Nanobody edits against a bacterial glutaredoxin

The target, a bacterial glutaredoxin: MNPSDQTHSPGADPFDDGVDVLLVTSRACHLCEQAKDVLERLSGDYPLTWREVDMASSEGSAIVRSSRARFPPMIVVAGQFYGYGRLSEKKLRKDLERLMKET

The starting nanobody and first baseline, numbered sequentially along the chain: DVQLVESGGGLVQAGGSLRLSCAASGFTFSDYYMYWGRQAPGKGREWVSGINKDGGITYYADSVKGRFTISRDNAKNTLYLQMNNLKPEDTALYYCARARSGKSGKSYWGQGTQVTVSS

In silico complex, binder last:
């Protein structure tokens, strides 16, 4: 890693012990927008990044098939299926605090 | 462009203190979790301490807990690391960093400031 590097790939930096969240979404999805709002609020308090994929994409559809989720969004935290539907800010905050302590 | 500029390093005797500063620009500093890392010659990089956007939650590596204090001044866009009771094993290049956060966020680091602790 070069200290002067202004851009770095997520998850590869030993200095960066943050949490990656993948949100699997669909068009016209109220709960997906609610989940995005939760993730944005938490991203200032924790080293948390998130990205979005469509549930019809190859990555998104693989998650749908493996998860038993019945409706979007599907939420993957640190590479593990976390849940689907409504994302609880309170619950995720508690889980992030636990993850930050274990690292 | 995101810029992080560290200062305050130097040569200090064991048991001494230093305060590092990191001047941030090119982004809304008060929106981001920030951290300090360090790298000693011939060793891997080590996460040292982190702080949430408003300074209300701080984190420390076990090796520095009780000796180092992270803080921030959001009005001055500045991150600090107060280092007390310094030991030779604290000798390293210290980096200020903006953690990956937000949608598709990326990490950014400064060039670092050298801290050398003599016996």

All structures and binding changes here are computed predictions, not measurements.

Step 1. Problem: Do Arg100Gln and Lys103Glu together reduce predicted binding? Solution: Yes, they reduce it. In the binder's CDR3, Arg100 forms salt bridges with target Asp16 and Asp20, and Lys103 forms one with target Glu52. The variant cannot be placed reliably on the target. Removing one positive charge and reversing another probably suits these acidic partners poorly, though neither edit is tested alone.

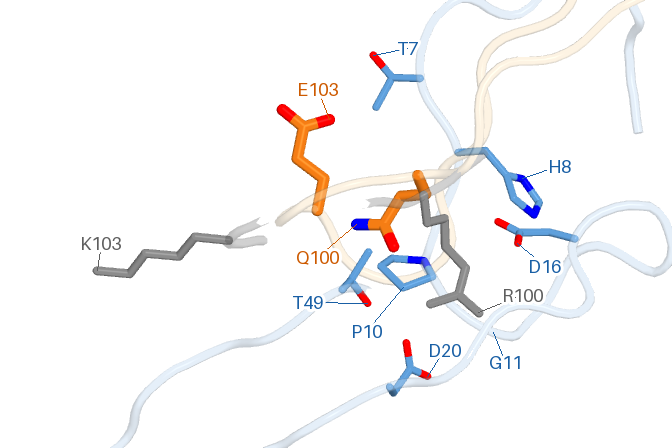
Arg100Gln and Lys103Glu, overlaid on the baseline pose near target Asp16, Asp20 and Thr49, with old side chains gray, new ones orange and target residues blue. In every panel, a dashed line is a polar contact in that particular model; the discussion ignores those that don't recur across predictions.

Step 2. Problem: How does Ser101Gln stack up against the baseline on predicted binding? Solution: Ahead of it, and it becomes the baseline. Ser101 in CDR3 rests against target Ser43, whereas glutamine hydrogen bonds to the backbone of target Gly44, plausibly thanks to its longer reach. The backbones of binder Gly102 and Gly105 also gain hydrogen bonds to target Thr49, while that of binder Lys103 loses one to target Glu40.

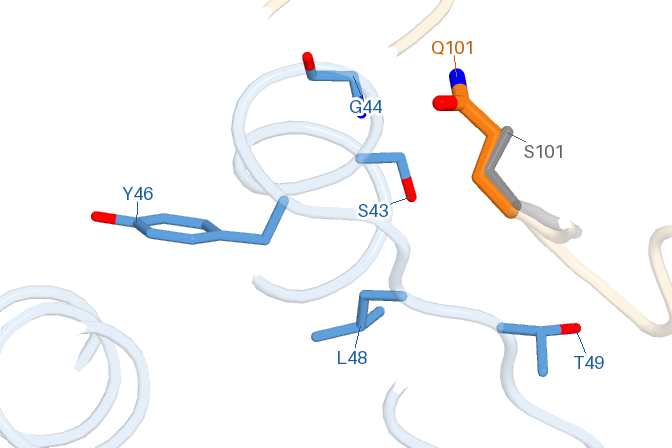
Ser101Gln beside target Ser43, Gly44 and Thr49.

Step 3. Problem: True or false: Arg100Phe is expected to cost the nanobody some binding. Solution: True, and the predicted loss is large. Binder Arg100 pairs with target Asp16 and Asp20 and lies against target Thr49. With phenylalanine, no dependable binding arrangement emerges. A neutral ring offers bulk but no salt bridges, which suggests that charge matters here.

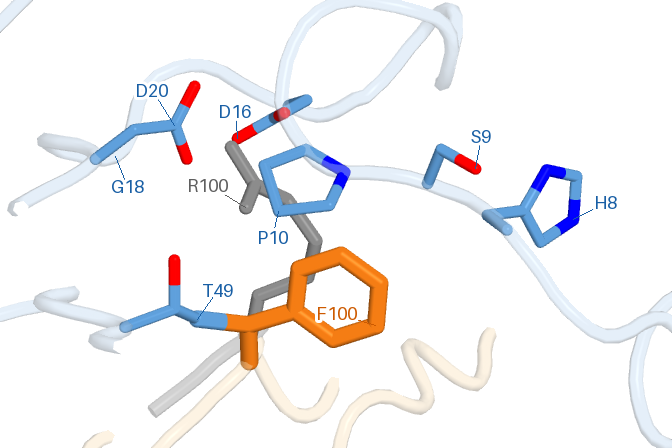
Arg100Phe near target Asp16, Asp20 and Thr49.

Step 4. Problem: Should the combination of Tyr33Ile and Gly102Met be avoided? Solution: Yes, predicted binding drops sharply. Tyr33 in CDR1 nestles against target Gly44, Tyr46, Pro47 and Met100, while binder Gly102 pairs backbone to backbone with target strand residues Leu48 and Trp50. The variant's placement is uncertain. Losing the ring, crowding the strand with a new side chain, or both could be responsible.

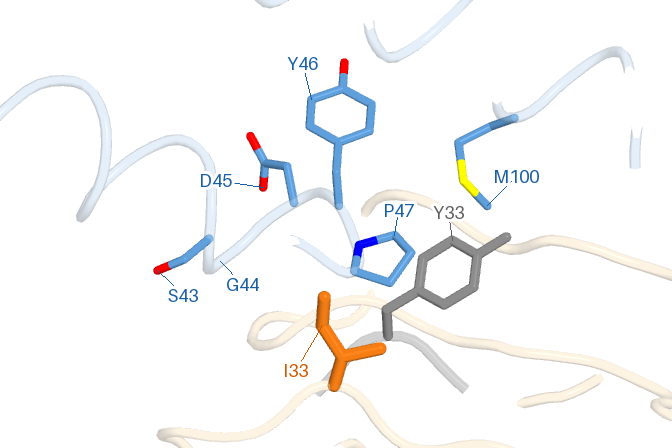
Tyr33Ile among target Gly44, Tyr46, Pro47 and Met100.

Step 5. Problem: Do Ser104Phe and Ser107Ala make a better or a worse binder? Solution: A far worse one, by prediction. In CDR3, Ser104 shares a backbone hydrogen bond with target Trp50, and Ser107 only grazes target Ser9. The variant yields no trustworthy complex. A bulky phenylalanine might disturb the strand pairing, but the two effects cannot be separated.

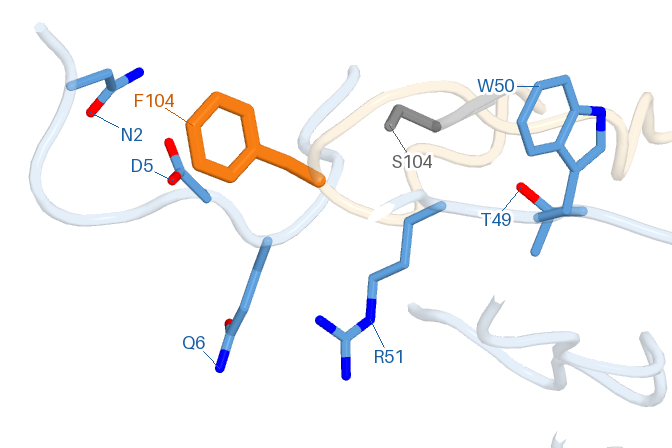
Ser104Phe, overlaid on the baseline pose near target Thr49, Trp50 and Arg51.

Step 6. Problem: Do Tyr33Thr and Lys106Asn reduce modelled binding? Solution: Yes, they reduce it. Binder Tyr33 covers the target patch around Tyr46 and Pro47, whereas Lys106 in CDR3 has no consistent partner. Threonine's small size is therefore the likelier cause, although the edits come together and the variant's contacts are too uncertain to read.

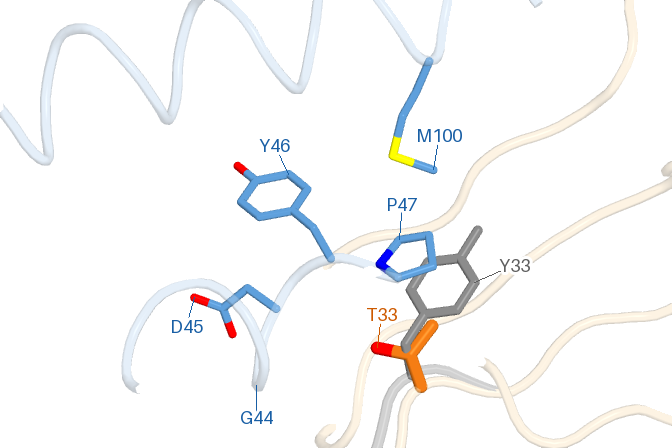
Tyr33Thr facing target Tyr46, Pro47 and Met100.

Step 7. Problem: How does Tyr35Lys compare with the baseline on predicted binding? Solution: It comes out ahead and is carried forward. Tyr35 in CDR1 leans on target Phe15 and hydrogen bonds to its backbone. Lysine gives up the packing, keeps the hydrogen bond and adds a salt bridge to target Asp17. A flexible chain ending in an amine appears to suit this acidic loop.

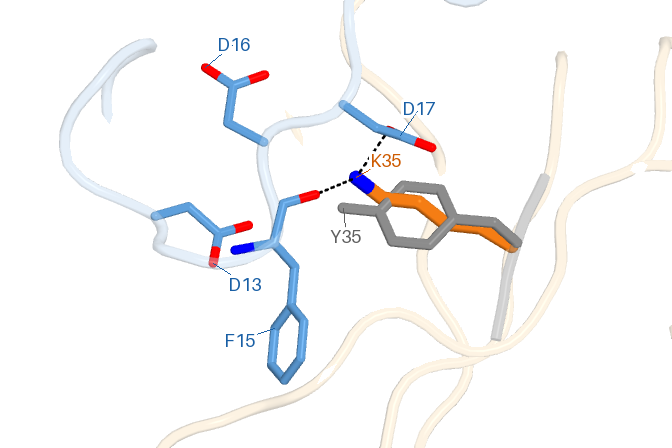
Tyr35Lys beside target Phe15, Asp16 and Asp17.

Step 8. Problem: True or false: Ala99Gly would cost some predicted binding. Solution: True, it would. The methyl group of Ala99 in CDR3 sits against target Pro47, and glycine makes no lasting contact. Binder Tyr33 gains packing and a hydrogen bond with target Asp17, apparently too little to offset the missing methyl or a more flexible loop.

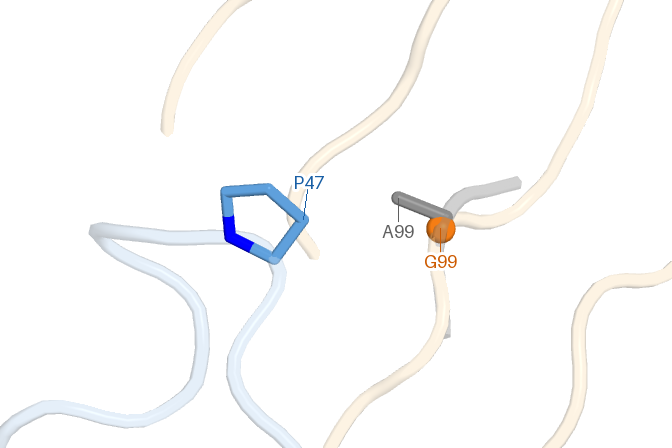
Ala99Gly next to target Pro47.

Step 9. Problem: Should Ile57Ser with Ser107Gly be avoided? Solution: No, the pair boosts predicted binding and joins the baseline. Ile57 in CDR2 only brushes target Glu97, and serine has no regular contact. At binder position 107, faint contact shifts from target His8 and Asp13 to Gln6. Binder Tyr33 gains a hydrogen bond to target Asp17, while binder Asn52 loses one to target Asp45 and framework Arg45 leaves target Pro14. These contacts do not clearly explain the gain.

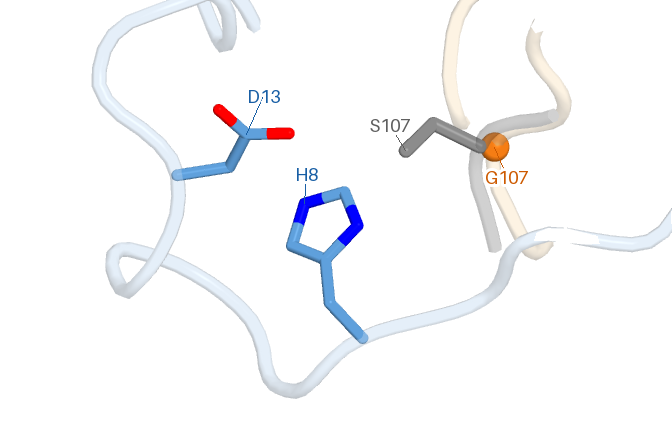
Ser107Gly near target His8 and Asp13.

Step 10. Problem: Is the binder better or worse with Tyr33Leu and Lys53Gln? Solution: It is predicted to be much worse. Binder Tyr33 now bonds to target Asp17 as well as covering the Pro47 patch, and Lys53 in CDR2 holds target Gly44 through packing and a backbone hydrogen bond. The variant finds no convincing fit, and either edit could be loosening the hold on this target loop.

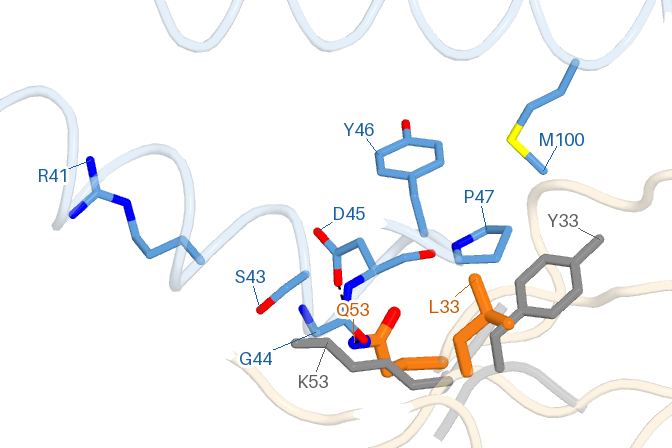
Tyr33Leu and Lys53Gln around target Gly44, Tyr46 and Pro47.

Step 11. Problem: Do Tyr33Ile and Tyr108Asn reduce predicted binding? Solution: Yes, greatly. Isoleucine still touches target Tyr46 and Pro47 but misses Asp17, Gly44 and Met100. In CDR3, asparagine loses the contact Tyr108 makes with target Asp5. The binder shifts, and its framework residues Arg45 and Trp47 lose contacts with target Phe15 and Asp17, respectively. Either missing ring may contribute.

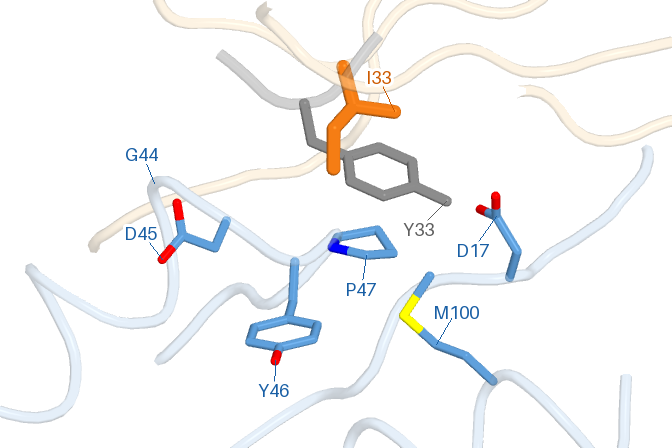
Tyr33Ile with target Asp17, Tyr46, Pro47 and Met100.

Step 12. Problem: Where does Lys35Arg stand against the baseline on computed binding? Solution: Behind it. Binder Lys35 combines a salt bridge to target Asp17 with a hydrogen bond to the backbone of target Phe15. Arginine bridges to both Asp16 and Asp17 but drops that hydrogen bond, which tyrosine also makes. Exact fit seems to count alongside charge.

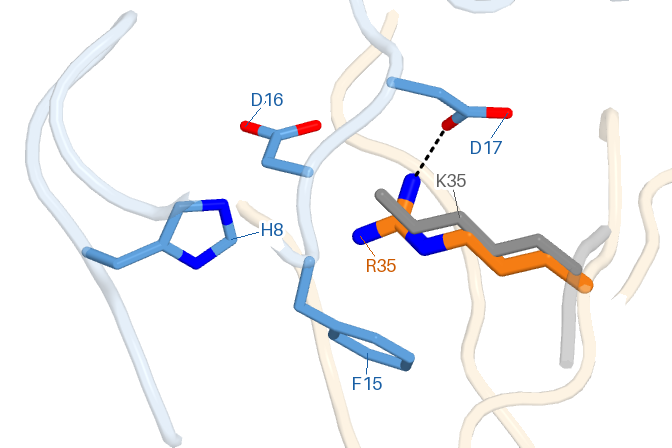
Lys35Arg beside target Phe15, Asp16 and Asp17.

Step 13. Problem: True or false: Tyr33Gln would weaken modelled binding. Solution: True, by a wide margin. Glutamine keeps contact with target Tyr46 and Pro47 and bonds to the backbones of target Ser43 and Tyr46, but leaves Asp17, Gly44 and Met100. Binder Asn52, Lys53 and Tyr59 also lose interactions with target Asp45, Gly44 and Glu97, respectively. New polar bonds seem a poor substitute for the broad ring.

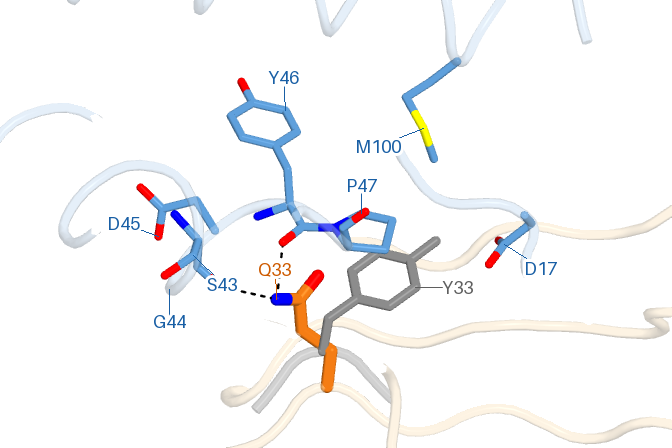
Tyr33Gln among target Ser43, Tyr46 and Pro47.

Step 14. Problem: Should Tyr33Leu on its own be avoided? Solution: Yes, predicted binding falls steeply. Leucine meets target Asp45, Tyr46 and Pro47 but lacks tyrosine's contacts with Asp17, Gly44 and Met100. Binder Asn52 and Lys53 again lose interactions, despite gains in CDR3. This edit alone suffices for a large loss like that in step 10, so hydrophobicity is apparently not enough.

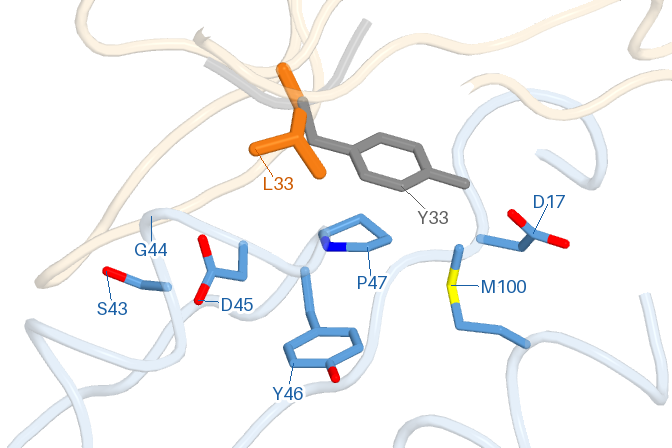
Tyr33Leu facing target Asp45, Tyr46 and Pro47.

Step 15. Problem: Does Lys103Ile give a better or a worse binder? Solution: A worse one, as modelled. Isoleucine preserves the packing against target Trp50, but the salt bridge to target Glu52 and the binder's backbone hydrogen bond to target Glu40 both go. Several contacts gained elsewhere do not compensate, suggesting that lysine's charged tip is useful.

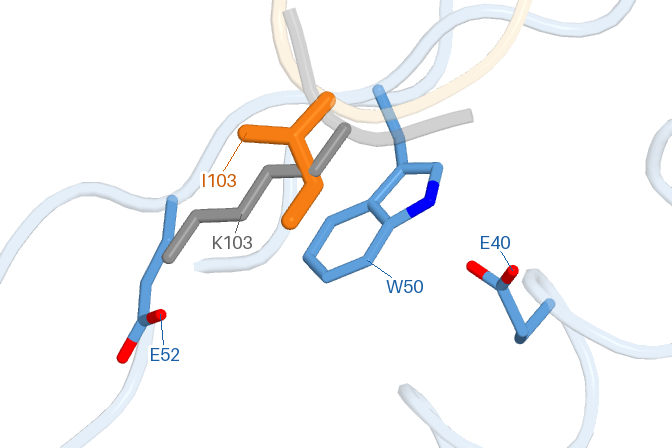
Lys103Ile near target Glu40, Trp50 and Glu52.

Step 16. Problem: Does Tyr59His reduce predicted binding? Solution: Yes, it does. Tyr59 in CDR2 lies against target helix residues Glu97 and Met100 and hydrogen bonds to Glu97. Histidine retains only Met100, and binder Tyr33 loses its links to target Asp17 and Met100 while gaining Asp45. The smaller ring probably cannot reach a polar partner on the helix.

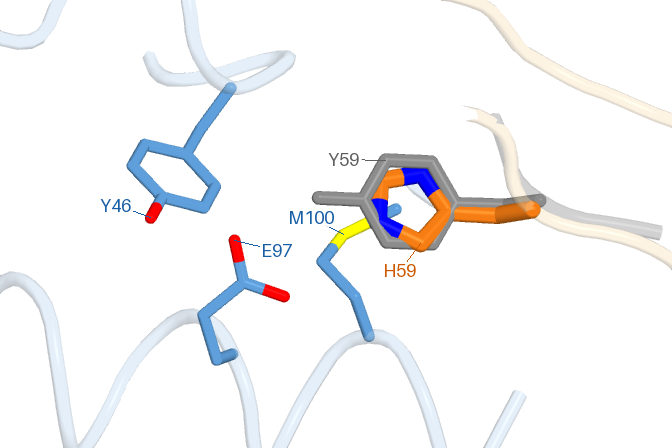
Tyr59His beside target Glu97 and Met100.

Step 17. Problem: How does Tyr33Phe stack up against the baseline on predicted binding? Solution: Roughly level, so the baseline keeps tyrosine. Phenylalanine loses the hydrogen bond to target Asp17 but still covers Gly44, Tyr46, Pro47 and Met100, and adds Asp45. Set beside leucine and glutamine, this implies that the aromatic ring matters much more than the hydroxyl.

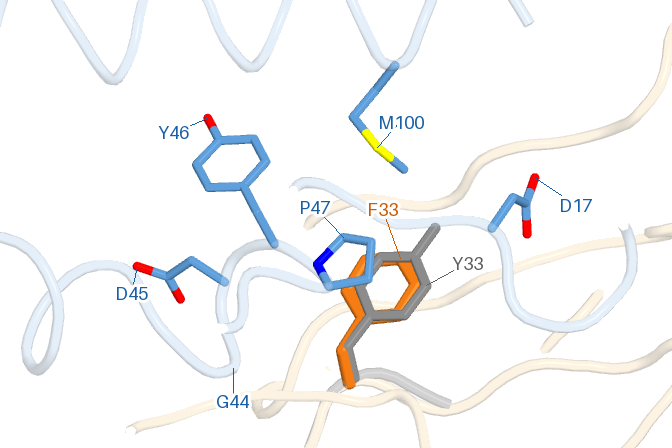
Tyr33Phe among target Asp17, Tyr46, Pro47 and Met100.

Step 18. Problem: True or false: Gln101Tyr is expected to cost some binding. Solution: True, with a large predicted loss. Tyrosine presses against target Ser43 and Gly44 but lacks glutamine's hydrogen bond to the Gly44 backbone, and binder Tyr33 loses touch with that glycine. Since serine also lacks this bond, the size of the drop may partly reflect crowding by the ring.

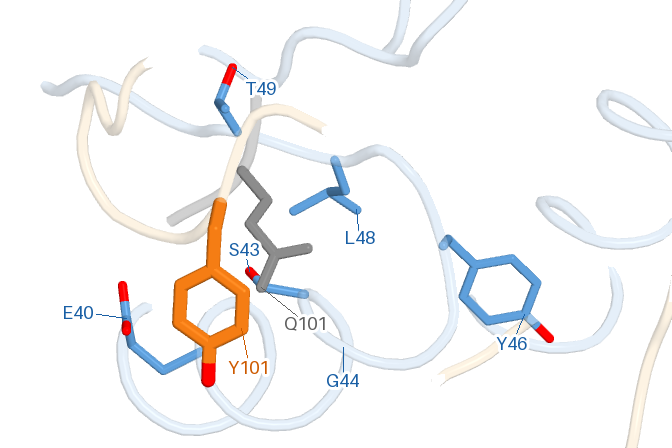
Gln101Tyr next to target Ser43 and Gly44.

Step 19. Problem: Does Tyr59Arg turn this into a better or a worse binder? Solution: Neither; predicted binding stays comparable, and the baseline is unchanged. Arginine gives up target Glu97 but stays against target Met100 and hydrogen bonds to its backbone. Binder Tyr33 loses the same contacts as in step 16, so the replacement hydrogen bond may be why arginine holds up where histidine does not.

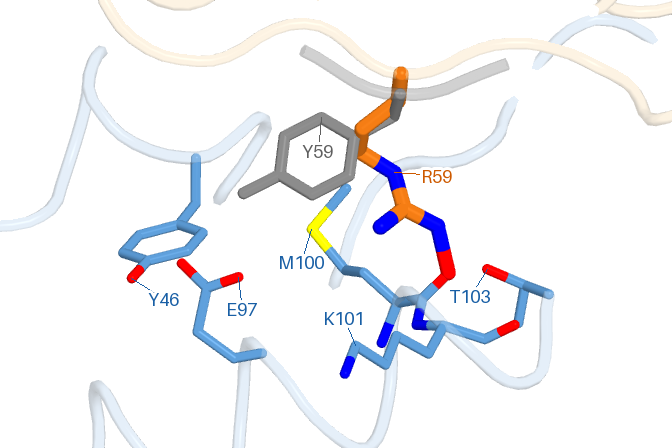
Tyr59Arg beside target Glu97 and Met100.

The best design is the baseline from step 9, which carries Tyr35Lys, Ile57Ser, Ser101Gln and Ser107Gly and ranks far above the start in predicted binding.

Its sequence: DVQLVESGGGLVQAGGSLRLSCAASGFTFSDYYMKWGRQAPGKGREWVSGINKDGGSTYYADSVKGRFTISRDNAKNTLYLQMNNLKPEDTALYYCARARQGKSGKGYWGQGTQVTVSS

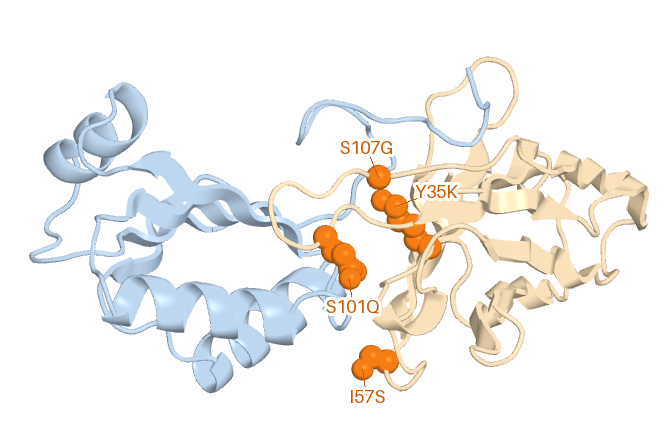
The whole final complex, with the target pale blue, the binder pale orange and side chains that differ from the start as orange spheres.

Against this target, the predictions favor well-placed positive charges: binder Lys35 at target Asp17, binder Arg100 at target Asp16 and Asp20, and binder Lys103 at target Glu52. For the target loop from Ser43 to Pro47, they favor a binder with tyrosine or phenylalanine at 33, alanine over glycine at 99, and glutamine at 101. Binder position 59 accepts tyrosine or arginine, each able to pack against the target helix and hydrogen bond to it.

The binder's backbone from Gly102 to Gly105 bonds along the target strand, so keeping 102 and 104 small looks prudent, although that evidence comes only from paired edits. The predictions argue against non-aromatic residues at binder position 33, lost charge at 100 or 103, tyrosine at 101, histidine at 59 and arginine in place of Lys35.